Q: The target is the FeoA domain protein from Eubacteriales: MRSLAQLERDEKCRVERLLLAGDMKRRLMDLGFTKGTTVTCVLCGSGIKAYLVRGAVIALRNEDADKVPVSEIKN

The starting nanobody, numbered sequentially along its chain, is: QVQLQESGGGLVQAGSSLRLACAATGSISSLYFTGWYRQAPGKQRGMVAIIDTRGNTNYADSVKGRFTISRDNAKNTVYLQMNSLKPEDTATYYCHAISMESGRRGGGAIDYWGQGTQVTVSS

Co-folded model of the target and the binder:
């Protein structure tokens, strides 16, 4: 299963779950990273990506984004 | 610890151009992404454009081909050139910046917002 860290620019995906723990998991859930939510990678930096989630841009380091499994969006 | 100041908004006719500027001061070396959002009355705030420290950009579909985001590293300023303005572009435009805290604690991202500048496009 792919992770958020593997997204290319402009790629959209759906969040499957959060493998993170503690404060980071709670923060990401509050920001909208919940199962079924659509996420778009809008910029891919070196080790950091910017994601569009519910209209807001959220930056994640790749090591955190690797802990967020995602699935393809079907029409 | 980062201050953002927007300028360049105003009232213009459809088809006109405006250039918004967002000047950043403070601990600016930690900024990874800077961009523009807009919010029209009764609407949710939405991303317009974003730029990273390497000059890579992305845009909302509604503004592609008309708006250009750019940066001047010497002035620590990010610009939004808005061409072929439409009444639908009428909104308060907000500068937004994301820093990533060194030494990770809970992800470390910090968001900074400007006060907003009004853009009104009459038909």
């Amino acid at each position: 299963m792919r992770s958020l860290a593997q997204l290319e620019r402009d790629e959209k995906c759906r969040v499957e779950r959060l493998l993170l723990a503690g404060d980071m998991k709670r923060r990401l859930m509050d920001l909208g990273f919940t199962k079924g939510t659509t996420v778009t990678c809008v910029l891919c930096g070196s080790g950091i990506k910017a994601y569009l989630v519910r209209g807001a841009v959220i930056a994640l380091r790749n090591e955190d984004a690797d802990k967020v499994p995602v699935s393809e969006i079907k029409n | 610890q980062v201050q953002l100041q927007e300028s360049g908004g105003g009232l213009v006719q459809a088809g006109s151009s405006l250039r918004l500027a967002c000047a950043a001061t403070g601990s600016i070396s930690s900024l990874y992404f800077t961009g523009w959002y807009r919010q029209a009355p009764g609407k949710q705030r939405g991303m317009v454009a974003i730029i990273d420290t390497r000059g890579n950009t992305n845009y909302a579909d509604s503004v592609k081909g008309r708006f250009t985001i750019s940066r001047d590293n010497a002035k620590n300023t990010v610009y939004l050139q808005m061409n072929s303005l439409k009444p639908e572009d009428t909104a308060t435009y907000y500068c937004h910046a994301i820093s990533m805290e060194s030494g990770r604690r809970g992800g470390g991202a910090i968001d900074y917002w400007g006060q907003g500048t009004q853009v009104t496009v009459s038909s």

A: All structures and binding effects here are computed predictions, not measurements.

Q: In which direction do I50V and R104H push binding?

A: Nowhere; predicted binding stays put. The binder's CDR2 Ile50 touches the target's Leu43 and Val57, while the shorter valine reaches only Leu43. Its CDR3 Arg104 has little contact to lose, and new framework contacts may compensate. The starting design remains the incumbent.

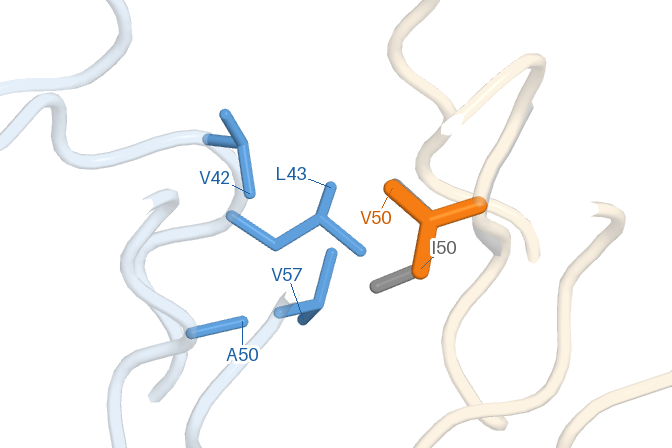
I50V near the target's Leu43 and Val57, with old side chains gray, new ones orange and target residues blue. The close-ups each come from a single predicted structure, whose polar contacts are dashed; some don't hold up in repeat predictions, and the text doesn't count them.

Q: Does the F33Y, G106Q variant bind more poorly than the incumbent, as my colleague thinks?

A: Yes, it is predicted to bind far worse. The binder's CDR1 Phe33 lies against the target's Leu43, Ile48, Lys49, Ala50 and Ala59, a largely nonpolar patch, while its Gly106 brushes the target's Met24. The variant has no reliable placement, so the cause is unclear.

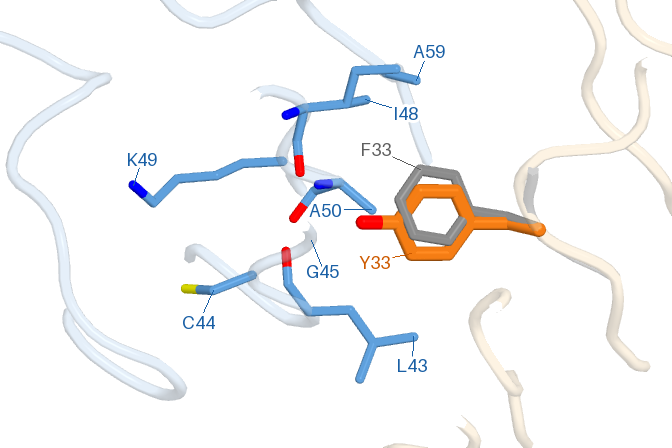
F33Y overlaid on the earlier pose, near the target's Leu43, Ile48 and Ala50.

Q: Which way does affinity move with I50R, H96I and M100T?

A: Sharply downward in the prediction, again with no dependable pose. Arginine brings charge to a binder position facing the target's nonpolar Leu43 and Val57, and threonine shortens Met100, which rests on the target's Ile48 and Arg61. Either could hurt; the binder's His96 only grazes the target.

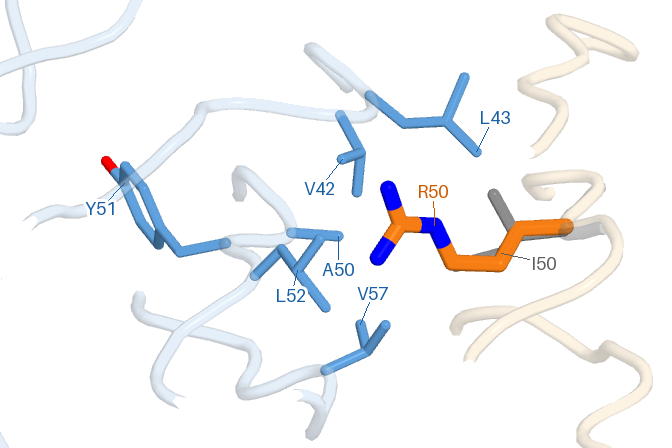
I50R overlaid on the earlier pose, near the target's Leu43 and Val57.

Q: In which direction do N56V and M100Q push binding?

A: Far downward, as modelled. The binder's Val56 gains packing on the target's Leu43, but its polar Gln100 lets go of the target's Ile48, and neighbouring Glu101 loses a backbone hydrogen bond to the target's Arg61. Methionine's greasy chain probably suits this spot better.

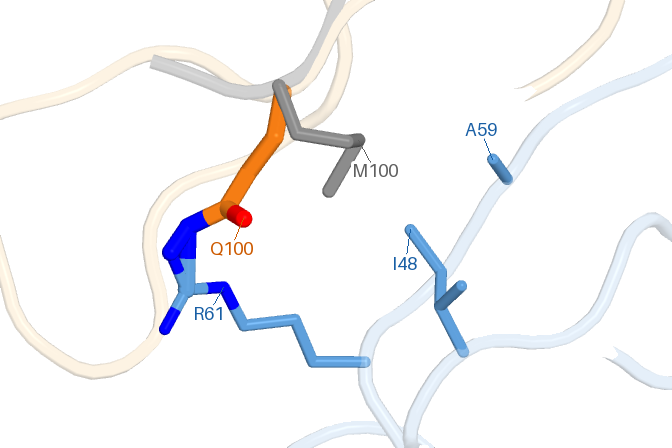
M100Q beside the target's Ile48, Ala59 and Arg61.

Q: Is my colleague right that G106I with A109D weakens binding?

A: No, predicted binding is stronger. Where glycine offers almost nothing, the binder's Ile106 settles against the target's Met24, Arg27, Leu28 and Leu31. Its Asp109 replaces alanine's backbone hydrogen bond to the target's Arg27 with a salt bridge. Added nonpolar burial and charge pairing may both help, and this becomes the incumbent.

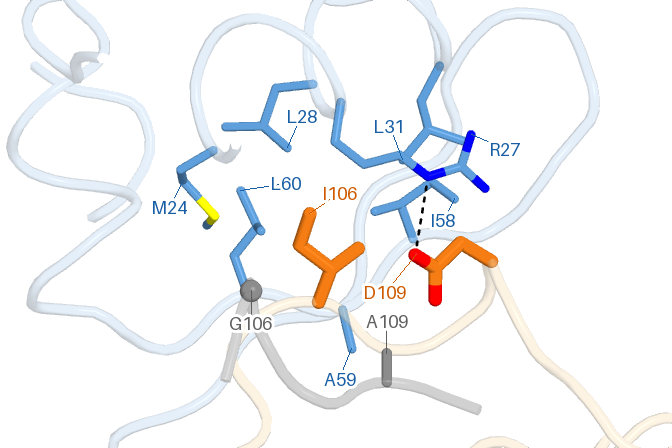
G106I and A109D near the target's Met24, Arg27, Leu28 and Leu31, with the old binder overlaid on the new pose.

Q: Which way does affinity move with R105P and I106Y?

A: Downward, by prediction. Proline removes the salt bridge from the binder's Arg105 to the target's Asp64, and Tyr106 reaches only the target's Asp23 and Met24. CDR3 also loses backbone hydrogen bonds to the target's Ala59 and Arg61, suggesting a disturbed loop.

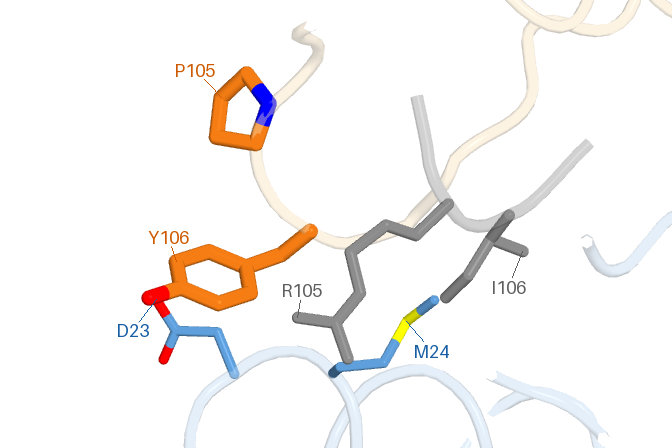
I106Y and R105P near the target's Asp23 and Met24, with the old binder overlaid on the new pose.

Q: In which direction do D52N and I106Y push binding?

A: Steeply downward in the model. The binder's Asn52 adds a hydrogen bond to the backbone of the target's Cys44, but Tyr106 keeps only the target's Met24 among isoleucine's partners. The bulky ring may fit that helical surface poorly in this pose.

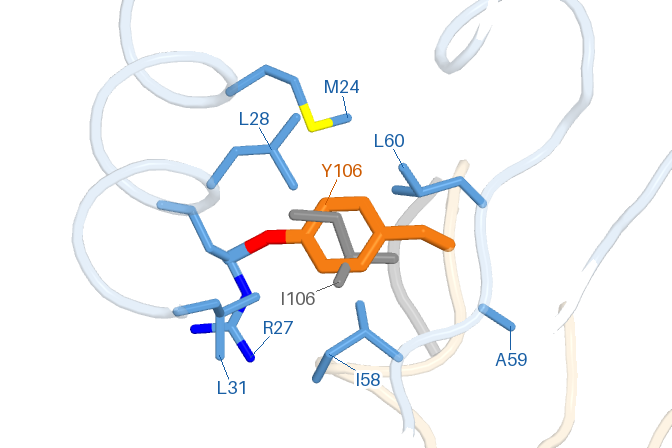
I106Y near the target's Met24, Arg27, Leu28 and Leu31.

Q: Does the F33I, E101V, S102G variant bind more poorly, as my colleague suspects?

A: Yes, far more poorly by prediction. The binder's Ile33 holds only the target's Leu43, losing Ile48, Ala50 and Ala59. Its Val101 lacks glutamate's backbone bond to the target's Arg61, Gly102 stays marginal, and the pose shifts. Losing the broad aromatic face plausibly contributes.

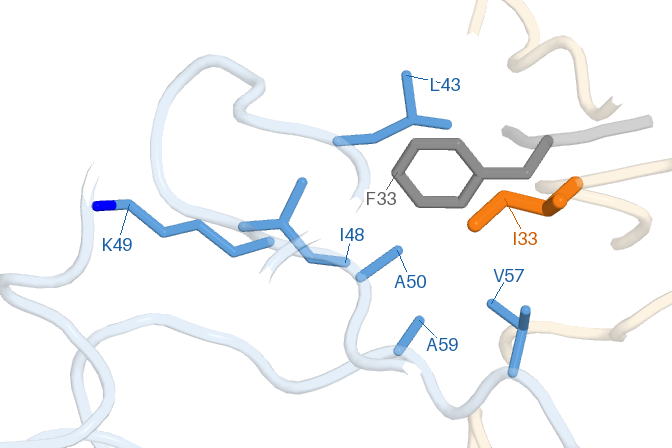
F33I near the target's Leu43, Ile48, Ala50 and Ala59.

Q: Which way does affinity move with F33Y, R105E and G108Y?

A: Predicted affinity falls a long way. The binder's Tyr33 preserves the ring's contacts and hydrogen-bonds to the backbone of the target's Ala50, so CDR3 seems the likelier problem. There Glu105 reverses the charge that pairs with the target's Asp64, and neither it nor Tyr108 finds a steady partner.

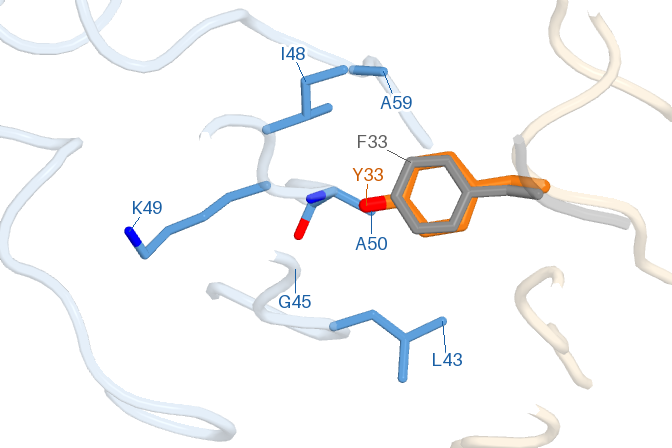
F33Y against the target's Leu43, Ile48, Lys49, Ala50 and Ala59.

Q: In which direction do L31I and I106Y push binding?

A: Downward, as computed. The binder's position 31 has no lasting contact either way, while its Tyr106 keeps the target's Met24 and Arg27 but loses Leu28 and Leu31. That lost nonpolar packing is the likelier cause.

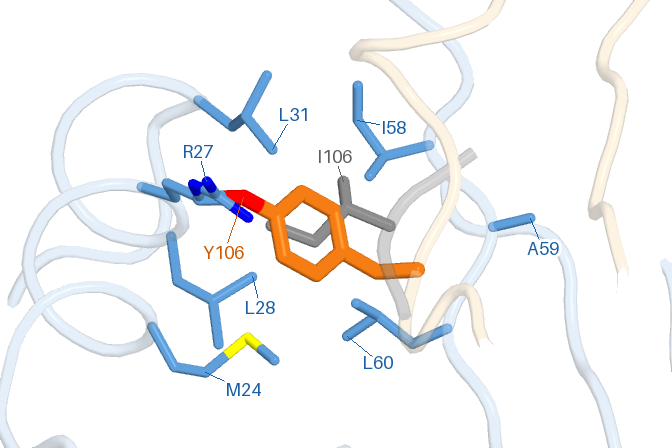
I106Y beside the target's Met24, Arg27, Leu28 and Leu31.

Q: Is my colleague right that I106Y with D109I binds more poorly?

A: No, predicted binding is comparable. The binder's Tyr106 touches the target's Asp23 and Arg27, and its Ile109 trades the salt bridge for packing on the target's Ala59. New framework contacts with the target's Gly55 and Ala56 may offset the losses. The incumbent stays.

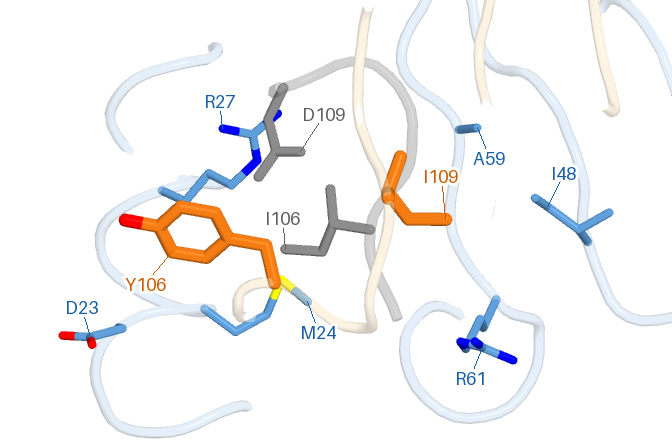
I106Y and D109I near the target's Asp23, Arg27 and Ala59, with the old binder overlaid on the new pose.

Q: Which way does affinity move with R104P and R105S?

A: Downward in the prediction. The binder's Pro104 touches the target's Met24 but loses the backbone bond to Arg61, and its short, neutral Ser105 cannot form the salt bridge with the target's Asp64. Both losses may count.

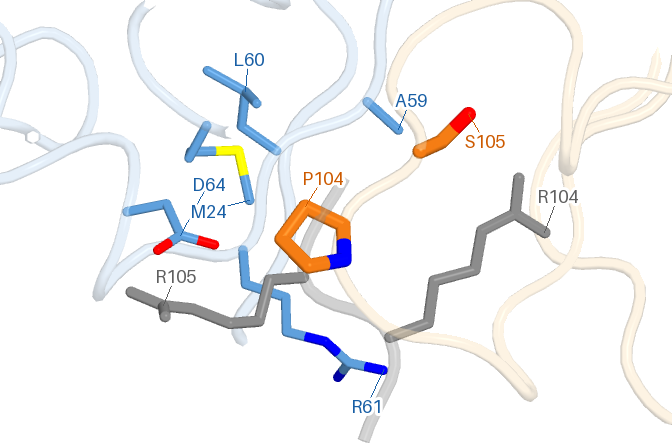
R104P and R105S near the target's Met24, Arg61 and Asp64, with the old binder overlaid on the new pose.

Q: In which direction do R105H and D109V push binding?

A: Far downward, as modelled. The binder's His105 hydrogen-bonds to the target's Glu63, but the salt bridges to the target's Asp64 and Arg27 both vanish. Its Val109 only skims the surface, apparently offering little in return.

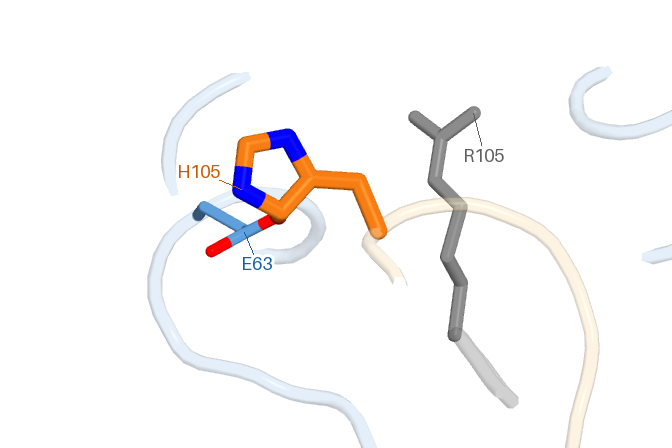
R105H beside the target's Glu63, with the old binder overlaid on the new pose.

Q: Does the I50Y, I106Y, D109I variant bind more poorly, as my colleague thinks?

A: No, it is predicted to bind more strongly and becomes the incumbent. The pose shifts: the binder's Tyr106 moves to the target's Glu63, Asp64 and Lys67, a polar surface that may suit tyrosine, and its Ile109 meets the target's nonpolar Ile48, Ala59 and Leu60. Without I50Y this pair only breaks even, so the binder's Tyr50 appears to tip the balance. Its own packing, on the target's Val57 alone, does not explain why.

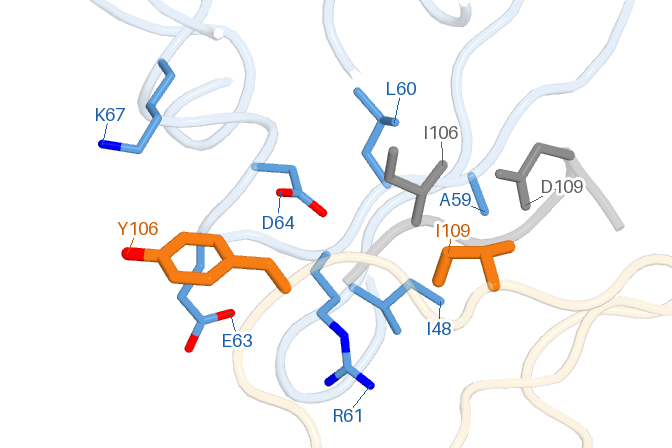
I106Y and D109I near the target's Ile48, Ala59, Glu63, Asp64 and Lys67, with the old binder overlaid on the new pose.

Q: Which way does affinity move with F33W and R104H?

A: Sharply downward by prediction, with no trustworthy pose. The binder's Phe33 now also touches the target's Cys44 and Gly45, and tryptophan may be too large there. R104H appears earlier in a neutral round, though on a different background.

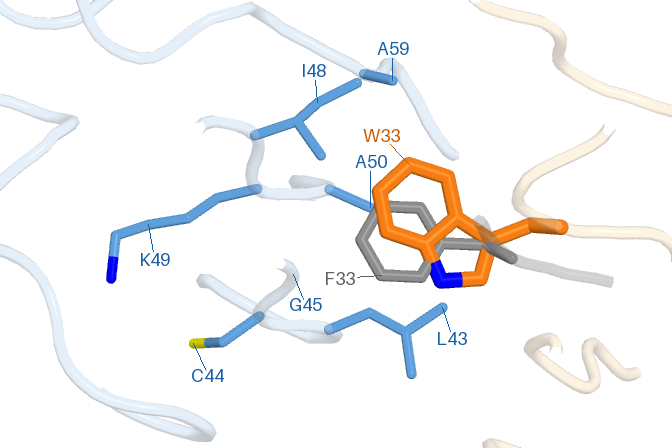
F33W near the target's Leu43, Cys44, Gly45 and Ile48.

Q: In which direction do F33L, D52F and Y106P push binding?

A: Far downward in the model. The binder gives up two well-packed rings, at 33 and 106, and adds one at 52, which barely reaches the target's Leu43 and Cys44. No credible pose emerges to apportion the blame.

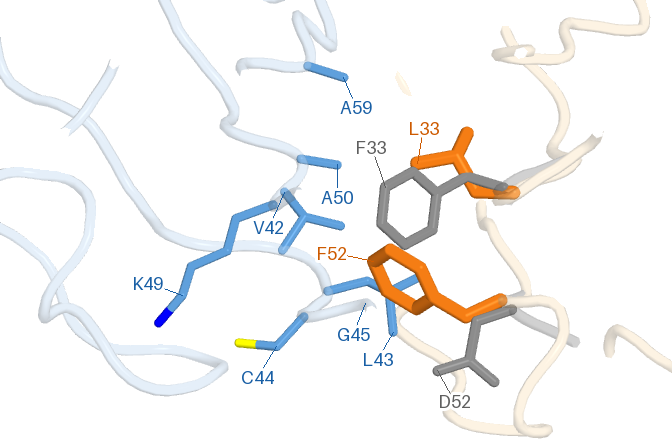
F33L and D52F overlaid on the earlier pose, near the target's Leu43, Cys44 and Ala50.

Q: Is my colleague right that Y32R with S102P weakens binding?

A: No, predicted binding improves, and both replacements are kept. The binder's Arg32 touches the target's Ile48 less than tyrosine does, position 102 stays out of contact, and its Arg105 gains the target's Glu63. Contacts explain little here; proline may stiffen CDR3 helpfully.

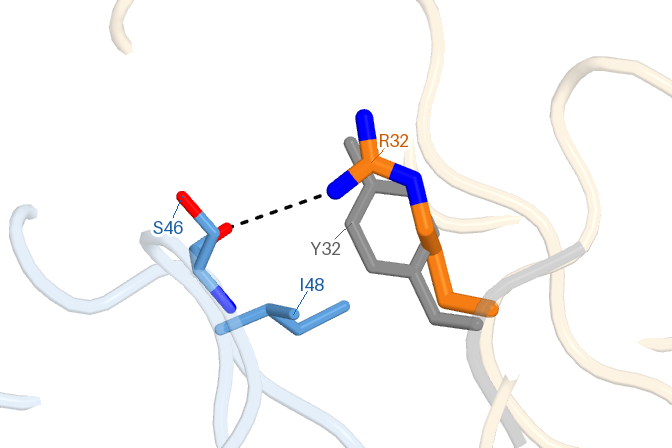
Y32R near the target's Ser46 and Ile48.

Q: Which way does affinity move with D52Y, E101V and R104Q?

A: Downward, as computed. The binder adopts a different pose, with its Tyr52 against the target's Leu19, Asp66 and Lys67. Its positions 101 and 104 both lose backbone bonds to the target's Arg61, which probably help anchor the incumbent.

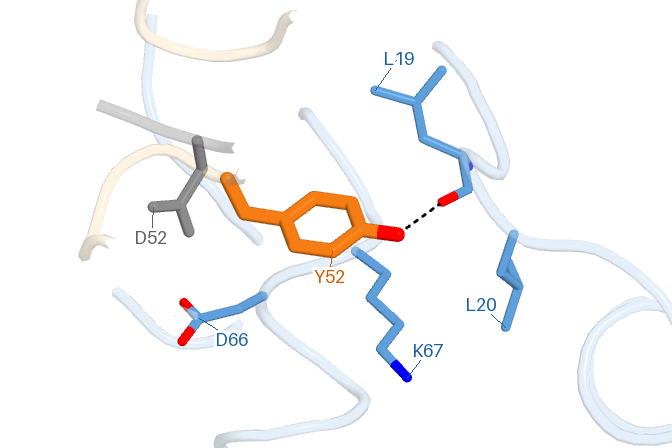
D52Y near the target's Leu19, Asp66 and Lys67, with the old binder overlaid on the new pose.

Q: Which design is best overall?

A: The one carrying Y32R, I50Y, S102P, G106Y and A109I, predicted to bind far better than the start and with a confidently modelled interface: QVQLQESGGGLVQAGSSLRLACAATGSISSLRFTGWYRQAPGKQRGMVAYIDTRGNTNYADSVKGRFTISRDNAKNTVYLQMNSLKPEDTATYYCHAISMEPGRRYGGIIDYWGQGTQVTVSS

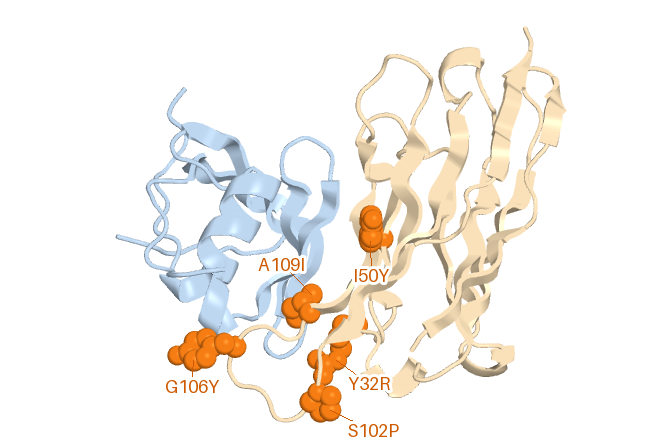
The final complex, with the target pale blue, the binder pale orange and changed side chains as orange spheres.

Q: What does this target want from a binder?

A: The predictions favor nonpolar cover for the target's Leu43, Ile48, Ala50, Val57 and Ala59, supplied by the binder's Phe33, Met47, Tyr50, Ile98, Met100 and Ile109. Around that, the binder's Thr57 and Asn58 hydrogen-bond to the target's Arg9 and Asp10, its CDR3 backbone holds the target's Arg61, and its Asp111 pairs with the target's Arg27.

Binder position 106 favors isoleucine against the target's Met24 helix, or tyrosine against Glu63, Asp64 and Lys67 when Tyr50 and Ile109 accompany it. Arginine is favored at binder position 105, near those acidic residues. The predictions argue against replacing the binder's Phe33, Met100, Glu101 or Arg105: every variant doing so fares worse, although always alongside other replacements.